Side-chain swaps in a minibinder against a Bacillaceae STAS domain-containing protein

The target was a STAS domain-containing protein from Bacillaceae, possibly one domain of a longer chain. Its site was a largely helical surface of hydrophobic and charged residues.

Target sequence: MPMKLSELKQHFSDKIEENSELLTEILMKEMSQFYNYEFVNEEAKERTTRYFYDLVRMVSEGLKDEDVKEQAFKWGEGIGFYSVENNGDLGNTIKGATVYKNVIWSFIFEEGKKINAEPDDMLHVISEIDHIFNMMVHGFSTAFTSNAEKLLKESRDLYLKISVPIVPITQKLAVLPLIGEINEMRSETLIVDTLDTCVNKRLETLVIDLSGVVEVDLIGIEVLFKLLRSLNLLGVKPVITGMRGEISKTFVNLGINLENIAIHSNLEQALKELEFF

Starting minibinder, 92 residues: GIMGIIMEAFNIIKNMMEAKLRNVKKIKEDAKKNGETEEEMLQKIREDYPILQDYGRMVITRTFRNNGYILTEQEVEDLLEMLLKEIFKILL

A model of the two together, with the target as the first chain:
Amino acid sequence: MPMKLSELKQHFSDKIEENSELLTEILMKEMSQFYNYEFVNEEAKERTTRYFYDLVRMVSEGLKDEDVKEQAFKWGEGIGFYSVENNGDLGNTIKGATVYKNVIWSFIFEEGKKINAEPDDMLHVISEIDHIFNMMVHGFSTAFTSNAEKLLKESRDLYLKISVPIVPITQKLAVLPLIGEINEMRSETLIVDTLDTCVNKRLETLVIDLSGVVEVDLIGIEVLFKLLRSLNLLGVKPVITGMRGEISKTFVNLGINLENIAIHSNLEQALKELEFF
Amino acid sequence: GIMGIIMEAFNIIKNMMEAKLRNVKKIKEDAKKNGETEEEMLQKIREDYPILQDYGRMVITRTFRNNGYILTEQEVEDLLEMLLKEIFKILL
């Protein structure tokens, strides 16, 4: 008499549980061979053993009609976060899923042969196990997606901190107050945002206020000159104000010439010379 | 999506090119008043092209980074060439 499907699922569940230590050892061996690694220490070996033992138990429990979906998802998520923290990538992590799937499916197939299980029933059992594995992959994917979203948010938050607001004075005149360090990371934001604003507002003059900048290194000097040249490309007259002696000395030491640029000691003087007071 | 990011970069660069072209018209007017030759005027315009390319690279790099993508230098150059070519078709 052929087993009912429920009896078959219980049989496989029992066999997986009975062989949990063996399956865990096989999983550890196959994964080590696939990724071509050796364990660095006993702690790493014990942690990996625990992960594969938990996987084997989840398959056994899932075949007993226990709801393991959340547990499978959290297992995948945990592996995914570990992978993210250790500079792993999603694609390489997913490749490993094929390895543990094949270990479990091979075991189930061989047990099915021993008991002469019907092929349609075997397909059903394998499909149920595949659902558990798909929840694990869903967990992997979620960990990587969550990390990407976090990095995007952090990049946006950093961008807001280093944004340089342009202060309009008239329809054709604005002030760019520079505060803090000018570095390479900030250079793209400074130049692109400034020039985009100049273009969109059709500015004719931009006053660059350096009073908040204490010193400027070679990178900062290059950024400033790039901005000045780009303003000239647009036909926007640059005016510098608030340049401190340390910065002026740095320009001289680097052999940089600002003779063609209007320079004033402070913002009020610059605005007076531009006939706006 | 990726196409939206490309279009954002395209529009920013195109607006810069339009402003550049308005300034070119002013340069022509000033050259005429100052007695500058056409060749002197053209040399000023040629000197501006590297500045435009550098701006385009910065726009592409920042726009993609703000949307979570880091492009290689070659990818930036390939996209810059494509975008400038398309912009020139529209504006010239």

The target's site included nonpolar I191, V192, L195, V199, L233 and L234, acidic E188 and D193, and basic R202 and K226. The binder faced it with helices 1 and 2. All structures were modeled rather than measured, so every binding effect is a prediction.

The first mutant carried R22E in binder helix 1, where the arginine had rested against target R202 despite their shared charge. The swap was predicted to be detrimental to binding. The mutant could not be placed reliably on the target, so no contacts explained why an opposite charge failed to help.

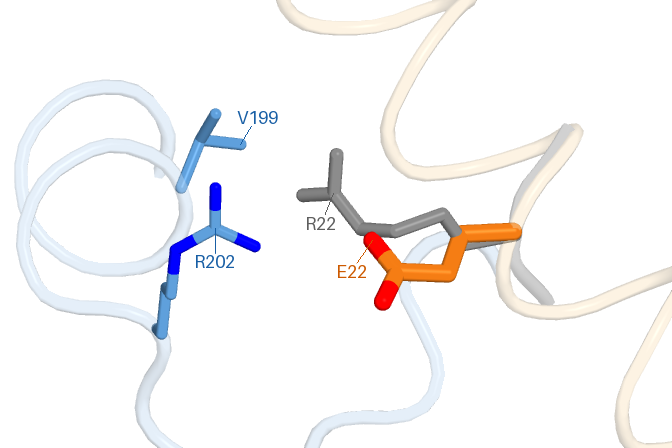
R22E near target V199 and R202, with the old side chain gray, the new one orange and target residues blue. Dashes in these pictures mark polar contacts in a single prediction; the text goes by what most predictions agree on, which may be fewer bonds.

N15Q lengthened a helix 1 side chain that had only grazed target V199 and N200. With this swap, predicted binding got worse than for the starting design. The modeled complex was uncertain, leaving the cost of the extra methylene unexplained.

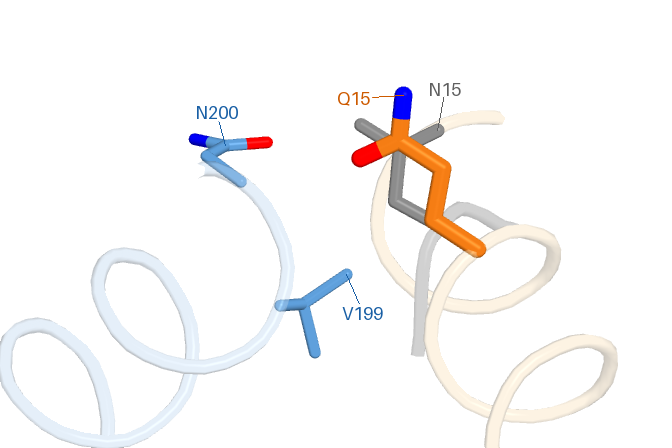
N15Q beside target V199 and N200.

T61R replaced a threonine in binder helix 2 that had scarcely reached target E188. Once it was made, the binder was expected to grip the target far more tightly. R61 lay against E188 and formed a salt bridge with it, although binder R62 lost its contact with target V192. The longer, positive side chain probably supplied the reach and charge that threonine lacked. This mutant became the best design so far.

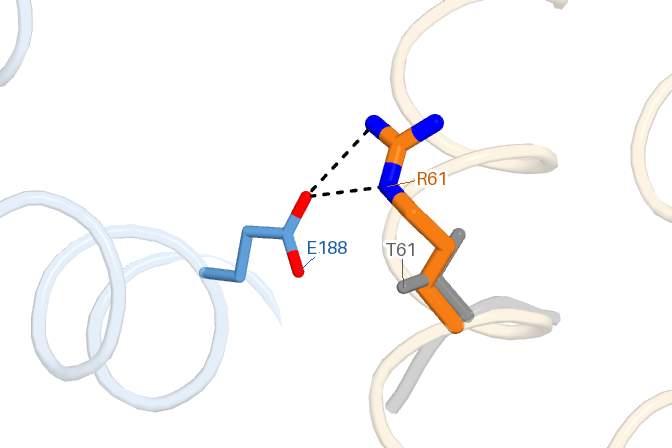
T61R beside target E188.

N23I removed a helix 1 asparagine that had hydrogen-bonded to the backbone of target L233 and touched L234. The variant was predicted to be less able to bind than the best design so far. I23 still touched L234, but the hydrogen bond was gone, as was the packing of binder R22 against target R202. A hydrocarbon side chain cannot pair with polar backbone groups, which may account for the decline.

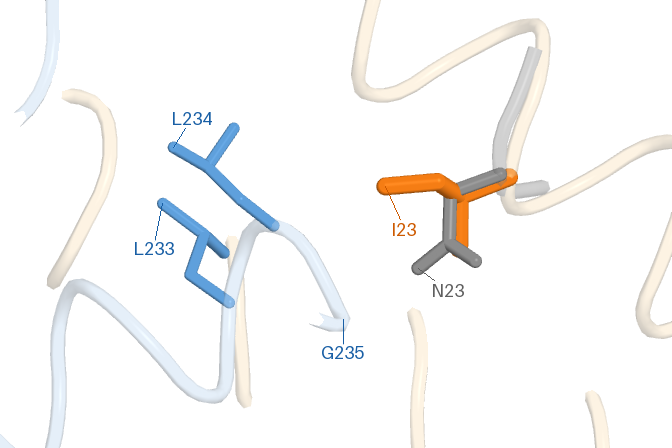
N23I with target L233, L234 and G235, the old binder overlaid on the new pose.

R61F put an aromatic ring in place of the arginine paired with target E188. With it in place, the target was engaged far worse in the prediction. No dependable binding arrangement emerged, but the result fitted the idea that this position needed charge as well as size.

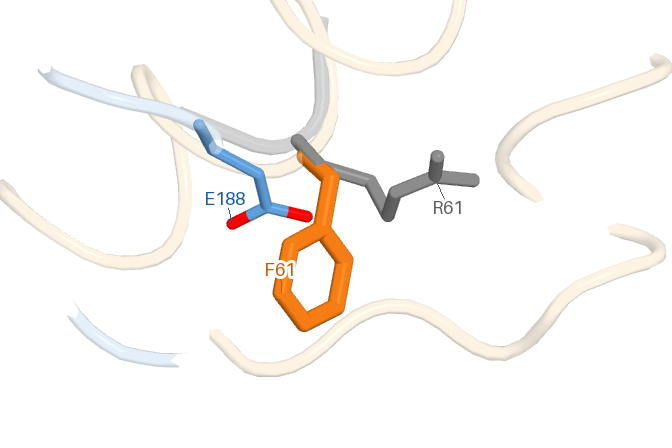
R61F beside target E188.

The next mutant combined M16Y in helix 1 with V59F in helix 2. The methionine had contacted target L234, and the valine target V192. With both swaps, the modeled binder appeared to bind much less tightly, and its placement was unresolved. The rings may have crowded the hydrophobic patch, though neither was tested alone.

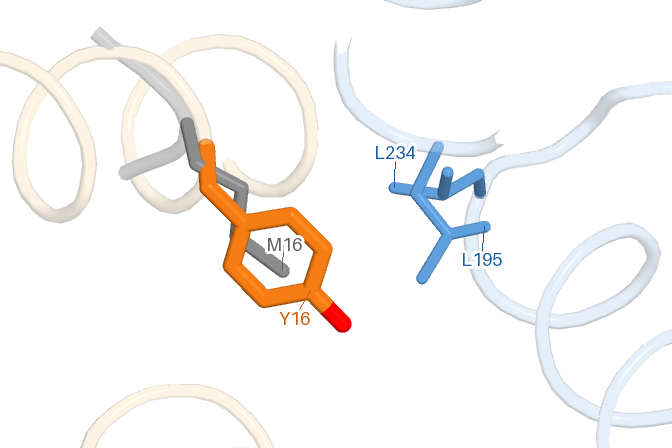
M16Y with target L195 and L234, the old binder overlaid on the new pose.

R22W exchanged the arginine lying against target R202 for a bulky, uncharged residue. For computed binding, the swap was highly detrimental. W22 found no stable partner, binder N23 stopped packing against target L234, and binder D54 lost its salt bridge to target K226. As with glutamate, removing the like charge brought no benefit, perhaps because arginine's packing outweighed the repulsion.

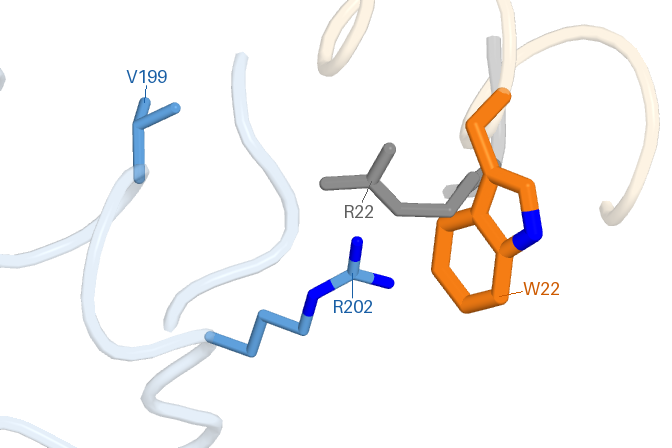
R22W near target V199 and R202.

M16Q and D48V together altered the methionine touching target L234 and a helix 2 aspartate touching target L233. Predicted binding became much worse, and the model gave no trustworthy contacts. A polar amide may have suited the leucine surface poorly, but its effect could not be separated from that of D48V.

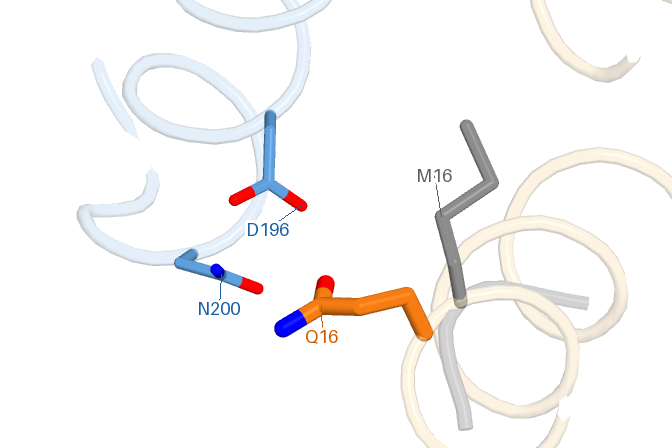
M16Q with target D196 and N200, the old binder overlaid on the new pose.

M58T shortened a helix 2 side chain that had lain across target E188 and I191. After this swap, the binder was expected to hold the target far more loosely than the best design so far. The complex was poorly defined, so lost packing against I191 was only a plausible cause.

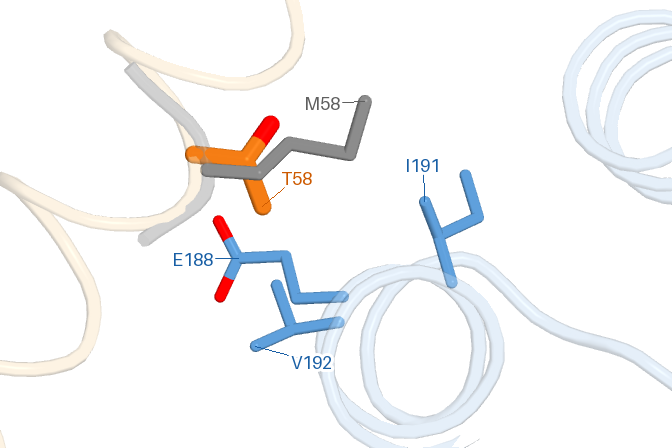
M58T with target E188, I191 and V192.

I51K and Y55Q changed two helix 2 residues, the isoleucine having touched target S230 and L233 and the tyrosine target V192 and L195. The pair was predicted to leave the binder much less able to bind. No reliable docking was found. Placing a charge and an amide against a mostly nonpolar surface was probably costly, though either swap could have been responsible.

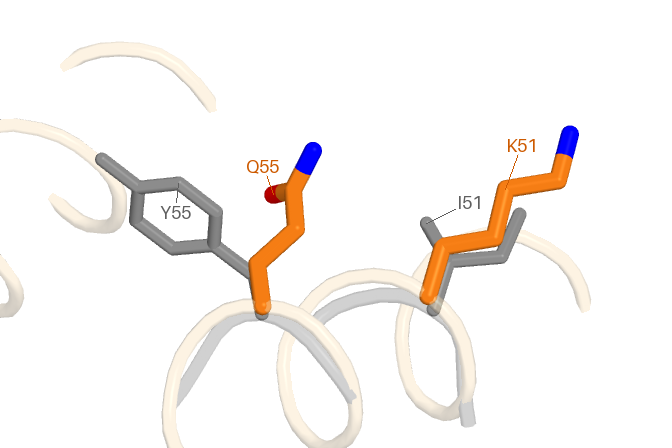
Y55Q and I51K, the old binder overlaid on the new pose, with no target residue near enough to draw.

Y55L was then paired with M58T, replacing the tyrosine on target V192 and L195 and the methionine on target E188 and I191. With both in place, the target was predicted to be engaged better than by the best design so far. L55 contacted L195 and S230, while T58 touched E188 and hydrogen-bonded to K226. Binder M16, N23 and R62 also gained contacts with target L195, G235 and E188, respectively. Because M58T alone had fared badly, the gain likely depended on leucine, whose smaller size may have let both helices settle closer. Both swaps were carried forward alongside T61R.

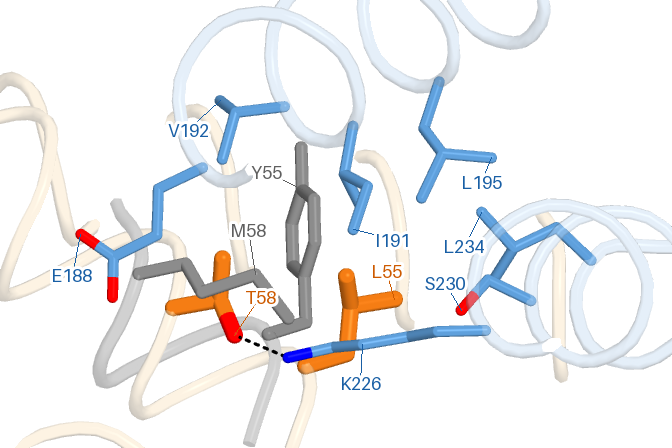
Y55L and M58T among target E188, I191, V192, L195, K226, S230 and L234.

N15V and R22K changed the asparagine that brushed target V199 and N200 and the arginine beside target R202. This mutant appeared, by computation, to bind far less tightly. Its position on the target was too uncertain to explain the drop or assign it to either swap.

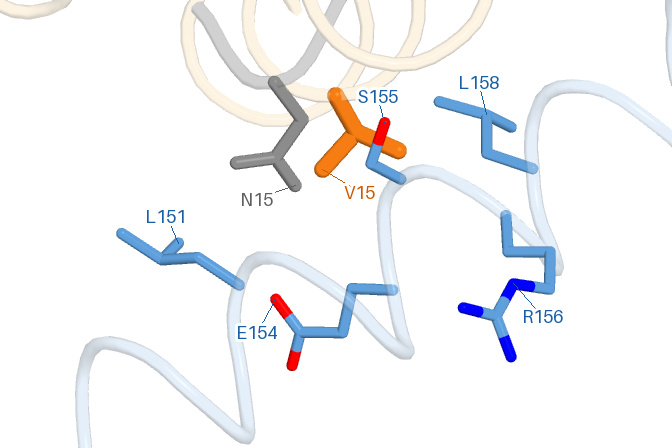
N15V with target L151, E154, S155, R156 and L158, the old binder overlaid on the new pose.

R22K was also combined with L55I, the arginine having rested on target R202 and the leucine on target L195 and S230. The combination was strongly detrimental to predicted binding. K22 stayed near R202 without packing against it, and I55 kept leucine's partners. Binder M16 gained a contact with target D196, while binder R65 stopped packing against target E188. Lysine may have retained the repulsion without arginine's compensating contact, although isoleucine's different branching could also have mattered.

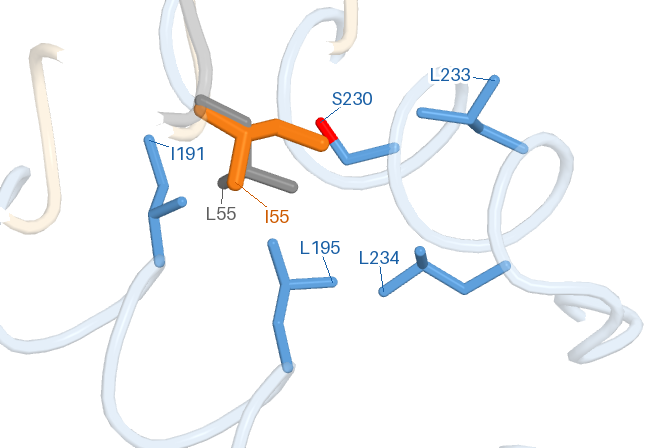
L55I among target I191, L195, S230, L233 and L234.

Another mutant joined N23H with T58M. The asparagine had hydrogen-bonded to the target backbone at N232 and L233 and touched L234 and G235, while the threonine had contacted target E188 and K226. With these swaps, predicted binding got better. H23 kept the bond to N232 and the contacts with L234 and G235, and M58 spread across E188, I191 and K226. Binder R62 and R65 no longer packed against E188. Methionine's reach and histidine's ability to both pack and hydrogen-bond may each have helped, but their shares were not separated. This became the best design so far.

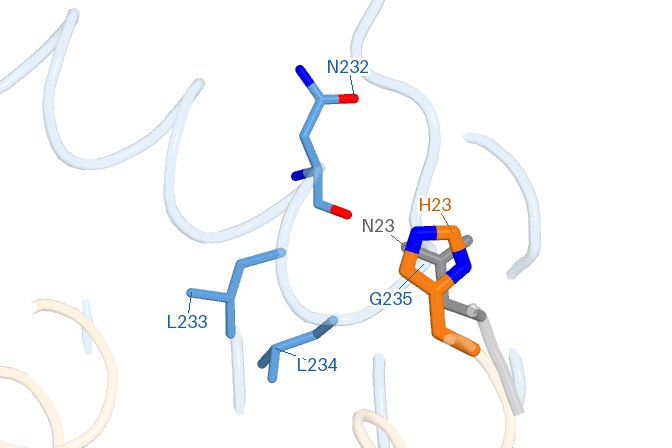
N23H with target N232, L233, L234 and G235.

K20F replaced a helix 1 lysine that had leaned on target L233. The mutant was expected to grip the target about as tightly as the best design so far, and it was not kept. F20 also touched L233, suggesting that lysine's aliphatic stem served as well as a ring.

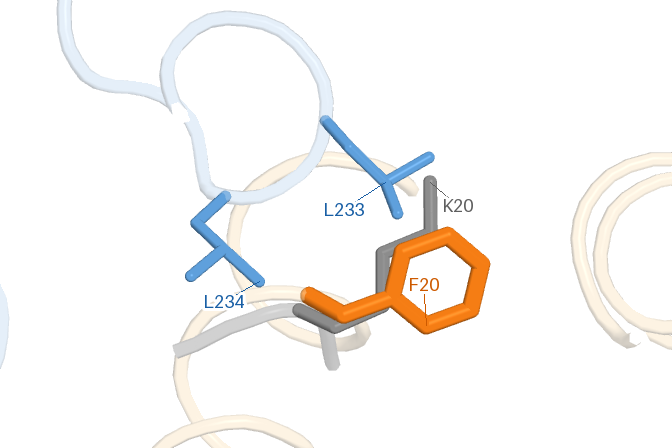
K20F beside target L233 and L234.

M16K and R65W replaced the methionine on target L195 and L234 and a helix 2 arginine that had touched target L160 and formed a salt bridge with E188. The variant was predicted to be far less able to bind. Its binding geometry could not be established. A charge among the leucines and a lost salt bridge were both plausible causes, and neither was isolated.

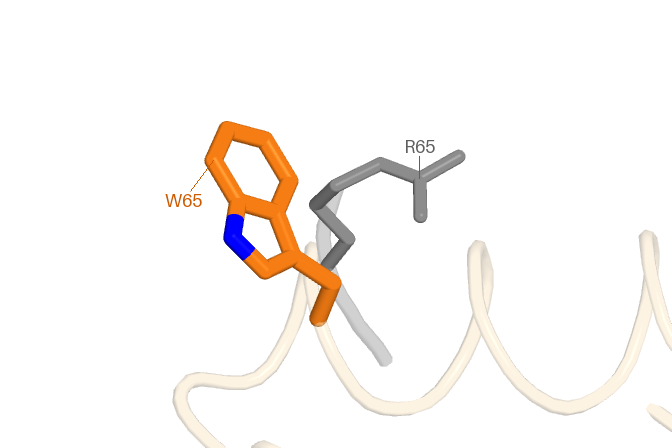
R65W, the old binder overlaid on the new pose, with no target residue near enough to draw.

The best design overall carried N23H, Y55L and T61R, with position 58 returned to methionine. It was predicted to bind far better than the start, and its interface was modeled with confidence.

Final sequence: GIMGIIMEAFNIIKNMMEAKLRHVKKIKEDAKKNGETEEEMLQKIREDYPILQDLGRMVIRRTFRNNGYILTEQEVEDLLEMLLKEIFKILL

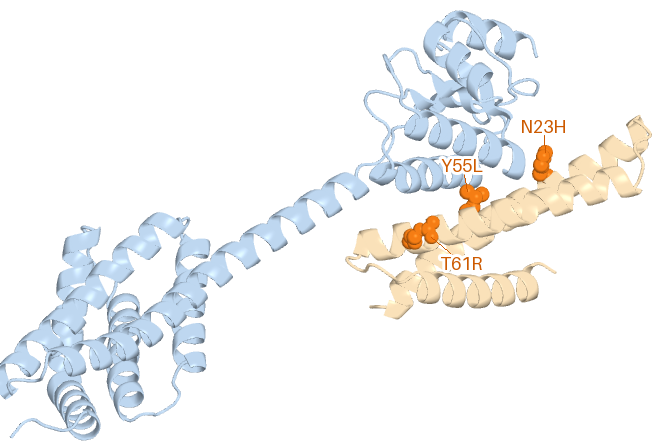
The final complex, with the target pale blue, the binder pale orange and side chains that differ from the start as orange spheres.

The predictions favored a binder with an aliphatic center, in which M16, I51, L55, M58 and V59 covered target I191, V192, L195, L233 and L234. Leucine was preferred to tyrosine at 55, at least beside T58, and threonine at 58 fared well only with L55. Around this center they favored complementary charges, most clearly R61 against target E188, accompanied by R65, R62 and D54 paired with target E188, D193 and K226. Binder position 23 appeared to need a side chain able to hydrogen-bond to the target backbone, whereas position 20 accepted lysine or phenylalanine.

The predictions also favored keeping binder R22, despite its like-charged neighbor, and N15. They argued against phenylalanine at 61 and isoleucine at 23 and, on the weaker evidence of paired swaps, against polar or charged residues at 16, 51 and 55 and aromatic rings at 16 and 59.